# Exploring a minibinder interface on nitrous oxide reductase

The binder covers a two-part surface on nitrous oxide reductase from Bacteroidota: a largely polar helical face, and neighboring loops that offer methionines, a tyrosine and exposed backbone. Each reported effect rests on a model's assessment of a predicted interface, so structures and outcomes alike are computed, not measured.

Target sequence, possibly a single domain: MKCASIIALCLSIISCQGNKSPRTLTPGTDSCHYCQMTIIDERFTTQLVTEKGKHFIFDDIHCMNAFVQETDNSSLEIAAVYLSDFANPGQYIKPDSAFFLKGDNLRSPMGGNTGTFSNKNSMLETQAILGGESVAFETLFYPSP

Starting minibinder, 93 residues: MQKLINRTEELRNKVKDEKLREKLLEAEETMKKYEEKIKNASEEKKQEVKNFEKIMLKRAEKLEKALEKGDPKFAIRVSIFAHTIKAWLPRLF

A model of the two together, with the target as the first chain:
């Protein structure tokens, strides 16, 4: 009976992790949920997944931030955020595992001008070429541009 | 685009914070800067501008309600609104 209770709890946890993985995008076909322009440059794309598994796709962190700020937090149950790796477009990174570079020379589609990187060396190599500042994820969501 | 310009000016006249007023004014100036390009654009691009204007007019209405309610996120939402206009128009052209 005790072993059965532990197994049941584990099954409940697995059940809550439904389809919350990042969706594969098709540049030229998918559109930004906020600005409604067609996604061309997947170096800057982001995804927002709700607890019910709905995916919101954005062409720029600016658009994701705008969507979050305009949607009341109590009505949007976010399960996950994914950001495309600037150095490996279409490979998605969670904020806790990412490094962020912000600067005007990144020239993202909607002026968020933020690159996301899976490792620090990749970010520093890009910074050496394009300039910009290393920033924390929370600064991208709370202070507006 | 004239409707959105007028609505943005109306919002700016209600805002006291000078930095927020400057951001709204910059968005208005950007829209005015692109009026000739819009006039001369393809019908497809003109329709995209009409769709964008419709969405942004609804967002402006929500901003006025946020101002009236004293929403603590008002400054952030104004900044996002103005930035969106300034980034969207050049990207279309």
């Amino acid at each position: 009976m005790k072993c059965a209770s532990i197994i049941a709890l584990c099954l409940s946890i697995i059940s809550c992790q439904g389809n919350k993985s990042p969706r594969t995008l098709t540049p030229g076909t998918d559109s930004c949920h906020y600005c409604q322009m067609t996604i061309i440059d997947e170096r800057f794309t982001t995804q927002l997944v709700t607890e019910k598994g709905k995916h919101f796709i954005f062409d720029d962190i600016h658009c994701m931030n705008a969507f979050v700020q305009e949607t009341d937090n109590s009505s949007l149950e976010i399960a996950a955020v994914y950001l495309s790796d600037f150095a490996n477009p279409g490979q998605y990174i969670k904020p806790d595992s990412a490094f962020f570079l912000k600067g005007d020379n990144l020239r993202s589609p909607m002026g968020g001008n933020t690159g996301t990187f899976s490792n620090k060396n990749s970010m520093l190599e890009t910074q050496a070429i394009l300039g910009g500042e290393s920033v924390a994820f929370e600064t991208l969501f709370y202070p507006s541009p | 685009m004239q409707k959105l310009i007028n609505r943005t000016e109306e919002l700016r006249n209600k805002v006291k914070d000078e930095k927020l007023r400057e951001k709204l004014l910059e968005a208005e100036e950007t829209m005015k800067k692109y009026e000739e390009k819009i006039k001369n654009a393809s019908e497809e691009k003109k329709q995209e501008v009409k769709n964008f204007e419709k969405i942004m007019l609804k967002r402006a209405e929500k901003l006025e309600k946020a101002l009236e309610k004293g929403d603590p996120k008002f400054a952030i939402r104004v900044s996002i609104f103005a930035h969106t206009i300034k980034a969207w128009l050049p990207r279309l052209f």

The binder's helix 4 runs from the target's helical Gln69, Ala66 and His62 to its loop residues Met37 and Met110. Binder helix 3 reaches target Tyr34, Gln36 and Glu70. Each mutant is built from and compared with the reference, meaning the best design so far. All swaps are in the binder.

## 1. Arg59 to Leu, Lys73 to Val

Together, these swaps are computed to be strongly unfavorable. Arg59, on helix 3, forms a salt bridge with target Glu70 and a hydrogen bond to the backbone of target Tyr34. Leucine touches both residues but makes neither bond, while Val73 gives up only marginal contacts. New salt bridges from binder Lys62 to target Glu70 and Asp72 do not compensate. Losing arginine is the likelier cause, though the pair cannot establish that.

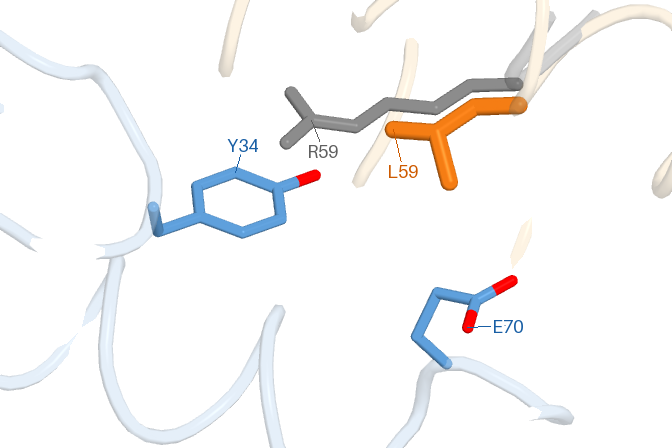
Arg59 to Leu, with the old side chain gray, the new one orange, and target Tyr34 and Glu70 blue. Each close-up shows one of several predicted models, with close polar atoms joined by dashes; a bond that most other predictions lack is treated as absent in the text.

## 2. Thr84 to Ile

This mutant is far less likely to bind, by the model. Thr84, on helix 4, hydrogen-bonds to target His62. Isoleucine removes the hydroxyl and adds bulk, and either could matter. The mutant cannot be placed reliably on the target, so its contacts are unknown.

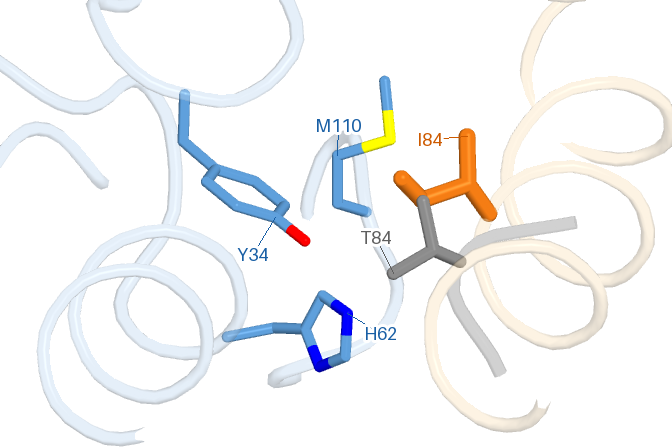
Thr84 to Ile beside target Tyr34, His62 and Met110.

## 3. Arg59 to Lys, Thr84 to Ile

The combination is predicted to be severely damaging. Again, no dependable binding geometry emerges. Lysine keeps the positive charge that suits target Glu70, but Ile84 is already very costly alone, so this says little about lysine.

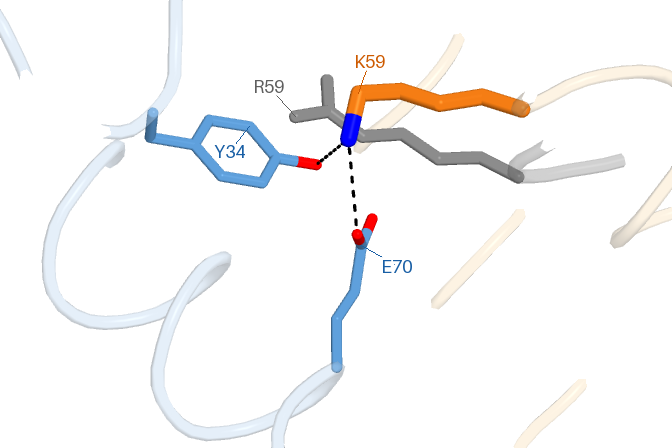
Arg59 to Lys with target Tyr34 and Glu70.

## 4. Lys19 to Glu, Met56 to Gln

These swaps are computed to be favorable, and both enter the reference. Neither position 19 on helix 2 nor position 56 on helix 3 holds a consistent contact with the target, before or after. The contacts do not explain the gain.

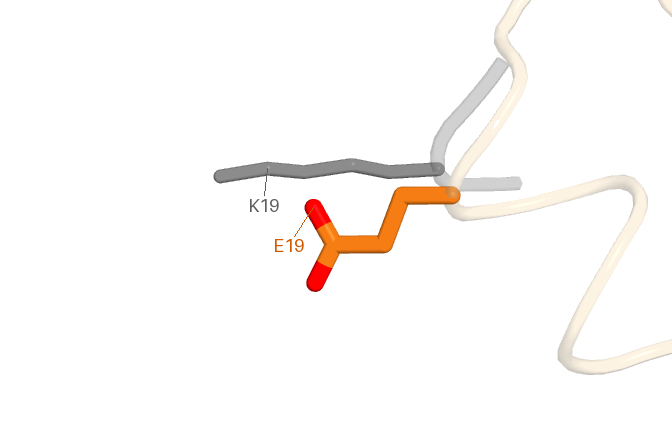
Lys19 to Glu, with no target residue near enough to draw.

## 5. Arg59 to Trp, Ile76 to Arg

By the model, this double mutant is much less likely to bind. Trp59 spreads over target Tyr34, Ala66, Gln69 and Glu70 but forfeits the salt bridge. On helix 4, position 76 trades a glancing contact with target Gln69 for packing against target Tyr142. Broader contact apparently brings no rescue, and either swap could be responsible.

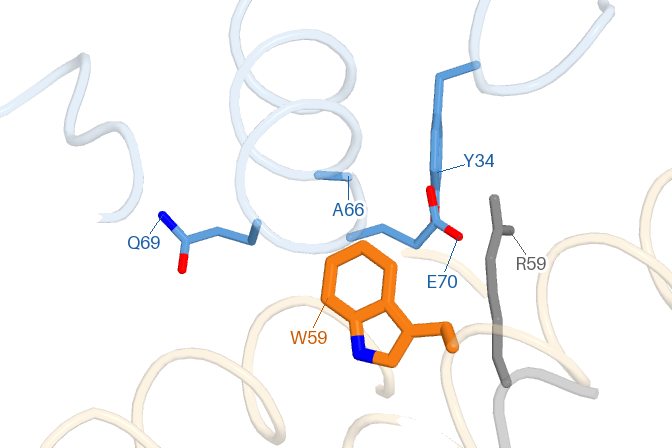
Arg59 to Trp among target Tyr34, Ala66, Gln69 and Glu70.

## 6. Arg59 to Trp

Alone, the tryptophan swap is predicted to be highly damaging. The reference's arginine lies against target Tyr34 and pairs with target Glu70, whereas tryptophan here only rests on Glu70. A large neutral ring seems a poor substitute for the charge pair.

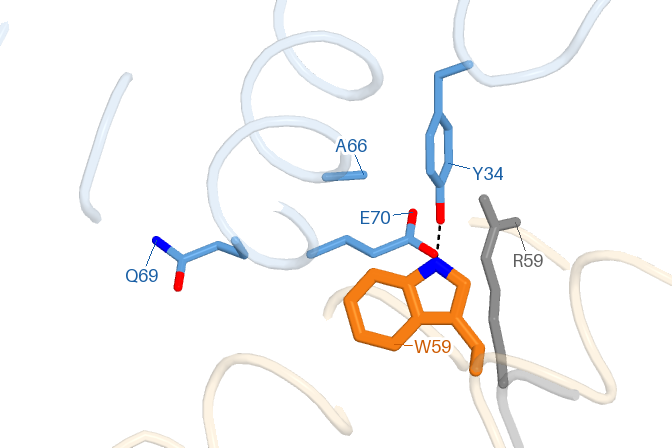
Arg59 to Trp near target Tyr34, Ala66, Gln69 and Glu70.

## 7. Arg59 to Glu

Reversing this charge is computed to be very unfavorable. The salt bridge gives way to a negative charge close to target Glu70, and binder Arg77 loses its hydrogen bond to the backbone of target Gln69. Repulsion plausibly contributes, but what leucine, tryptophan and glutamate share is the missing positive charge.

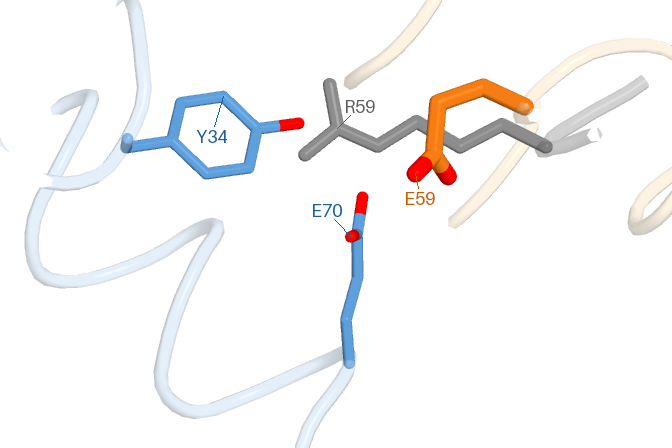
Arg59 to Glu alongside target Tyr34 and Glu70.

## 8. Ser79 to Thr

The swap is predicted to be tolerated, with essentially no change, and is not kept. Ser79, on helix 4, only grazes target Pro145, and threonine has no persistent partner. The interface seems to ask little of this position.

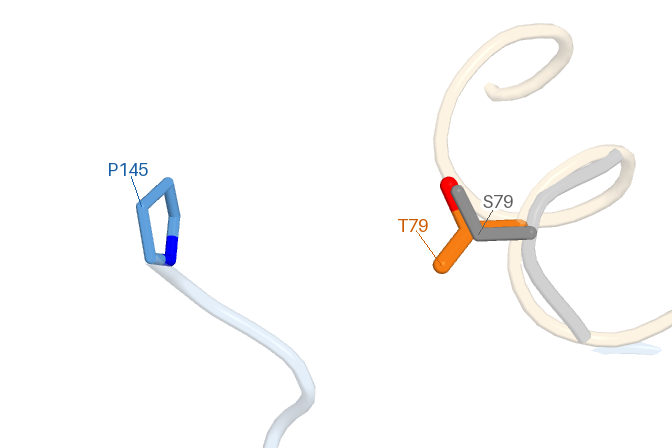
Ser79 to Thr near target Pro145.

## 9. His83 to Arg

With arginine here, the design is less likely to bind, by the model. His83, on helix 4, sits against target His62 and Gly111 and hydrogen-bonds to the backbone of target Met110. Arginine retains only the His62 contact, suggesting that the compact ring fits this loop better than a long, flexible chain.

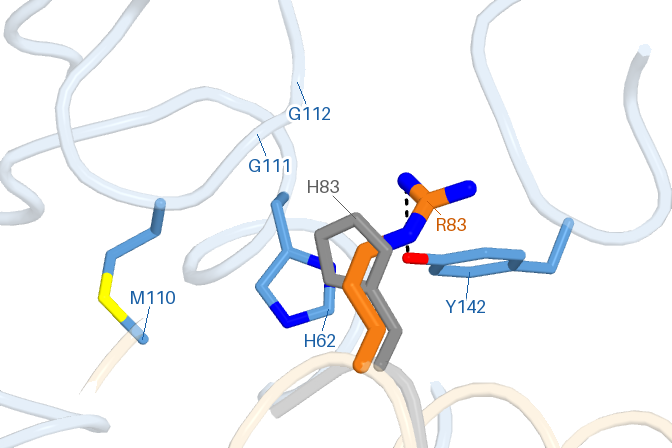
His83 to Arg with target His62, Met110, Gly111, Gly112 and Tyr142.

## 10. Lys73 to Glu

This charge reversal is computed to be about neutral, so the reference stands. Lys73, on helix 4, hydrogen-bonds to target Gln69 in the reference, while glutamate just brushes it. That bond appears dispensable.

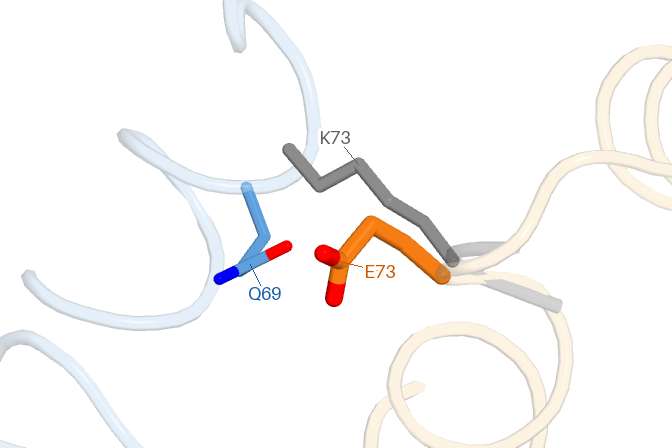
Lys73 to Glu beside target Gln69.

## 11. Ile55 to Arg

Arginine at 55 is predicted to be advantageous and is carried forward. Although Ile55, on helix 3, touches target Gln36 in the starting design, it has no lasting contact in the reference. Arginine does lie against Gln36, probably because its longer, polar-tipped chain suits that loop's reach and chemistry.

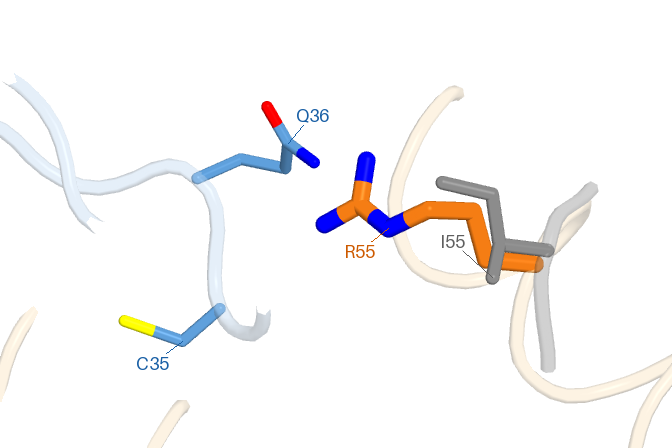
Ile55 to Arg next to target Cys35 and Gln36.

## 12. His83 to Phe, Arg91 to Tyr

The two aromatic swaps are computed to be sharply unfavorable. Arg91, on helix 4, contacts target Met37 and Pro109, hydrogen-bonds to the backbone of target Thr38 and forms a salt bridge with target Asp59. Tyrosine lacks that charge, and phenylalanine lacks histidine's hydrogen-bonding nitrogens. Both losses may count, but the mutant's placement is uncertain and neither swap is isolated.

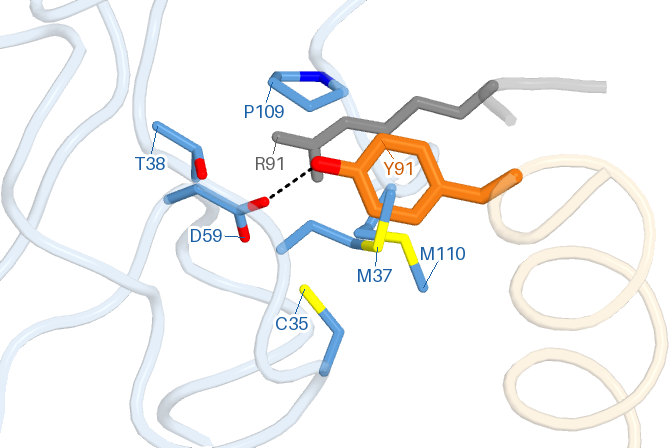
Arg91 to Tyr with target Cys35, Met37, Thr38, Asp59, Pro109 and Met110.

## 13. Glu48 to Gln, Ile80 to Leu

This mutant is more likely to bind, by the model, and becomes the reference. On helix 4, Leu80 keeps isoleucine's contacts with target Ala66 and Gln69 and extends to target His62 and Asn65. Binder Lys73 also picks up a hydrogen bond to target Gln69, and binder Trp88 settles against target Cys35. Position 48, on helix 3, has no regular partner either way. Leucine's different branching may fit the target helix better, though a contribution from Gln48 cannot be excluded.

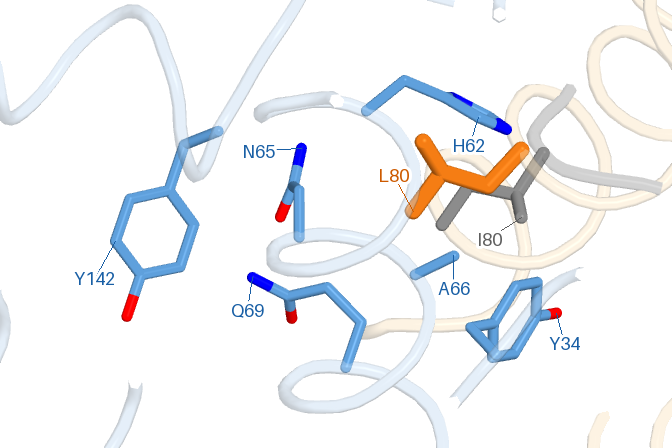
Ile80 to Leu among target Tyr34, His62, Asn65, Ala66, Gln69 and Tyr142.

## 14. Arg91 to Asp

Aspartate here is predicted to be severely damaging. The model finds no trustworthy arrangement for the complex. A short acidic side chain would presumably lose arginine's reach into the loops and oppose the charge of target Asp59.

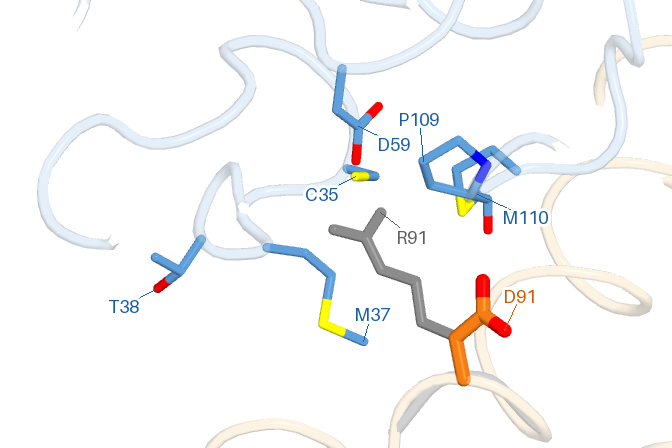
Arg91 to Asp, laid onto the earlier design's pose, near target Met37, Thr38, Asp59 and Pro109.

## 15. Ala87 to Ile

Enlarging this helix 4 residue is computed to be unfavorable. Both side chains rest on target Met110, so the extra bulk finds no new partner, and binder Arg59 loses a hydrogen bond to target Tyr34. Isoleucine may keep the binder from seating as closely.

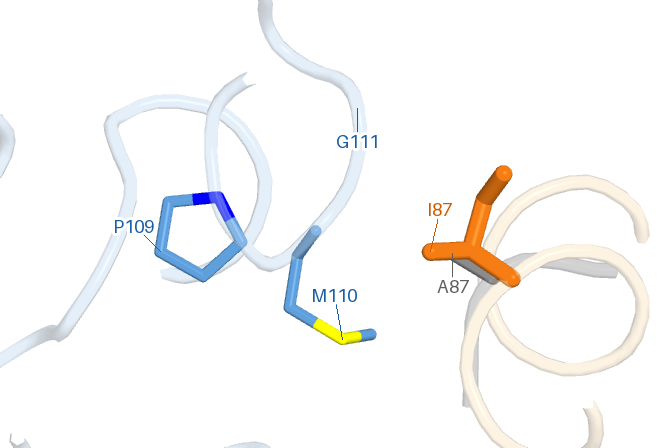
Ala87 to Ile beside target Pro109, Met110 and Gly111.

## 16. Leu80 to Ser, Thr84 to Ser

By the model, the two serines leave the design far less likely to bind. Ser84 preserves the hydrogen bond to target His62, but Ser80 scarcely reaches the helical patch that leucine covers. The binder shifts, gaining contacts through its Gln56, Arg59 and Lys62. Meanwhile Arg59 stops packing against target Tyr34, and binder Lys73 and Ile76 lose their hold on target Gln69. Lost nonpolar bulk at 80 is a plausible cause, although Thr84's methyl group disappears too.

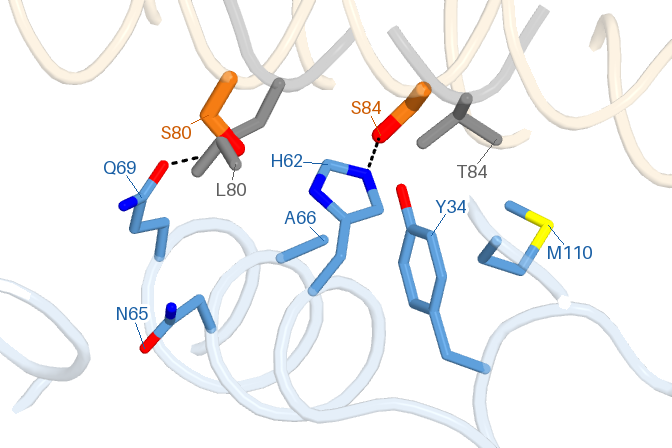
Leu80 to Ser and Thr84 to Ser with target Tyr34, His62, Asn65, Ala66, Gln69 and Met110.

## The final design

Mutant 13 is the overall best, carrying Lys19 to Glu, Glu48 to Gln, Ile55 to Arg, Met56 to Gln and Ile80 to Leu. Its interface is confidently predicted, and by the model it is far more likely to bind than the starting design.

Final sequence: MQKLINRTEELRNKVKDEELREKLLEAEETMKKYEEKIKNASEEKKQQVKNFEKRQLKRAEKLEKALEKGDPKFAIRVSLFAHTIKAWLPRLF

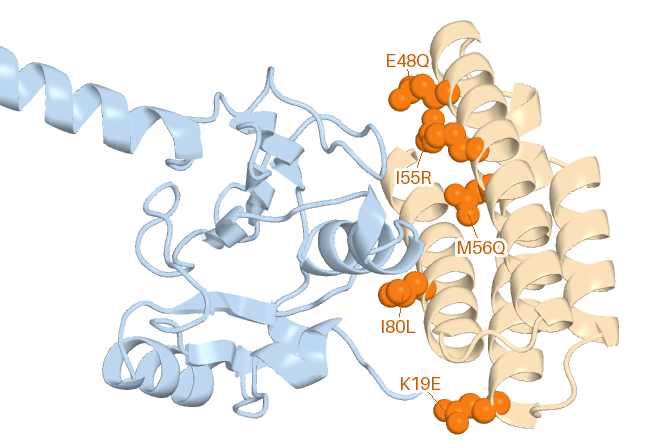
The final complex, with the target pale blue, the binder pale orange and side chains that differ from the start as orange spheres.

## What this target wants from a binder

The predictions favor arginines at binder positions 59 and 91, pairing with target Glu70 and Asp59 while lying against nearby loops. Between them, they favor binder Leu80 across the target helix, Thr84 bonding to target His62, and His83 bonding to the backbone of target Met110. Leucine's support comes only from paired swaps. Small Ala87 is preferred against target Met110, and long Arg55 beside target Gln36. Binder Trp88 and Leu92 cover target Met37, and binder Arg77 pairs with target Asp72, but these positions are untested.

The predictions argue against neutral or acidic replacements at 59, an acid at 91, isoleucine at 84 or 87, arginine at 83, and shrinking 80 and 84 together. Positions 73 and 79 look more forgiving. Overall, the model prefers matched charges and closely fitted side chains to added bulk.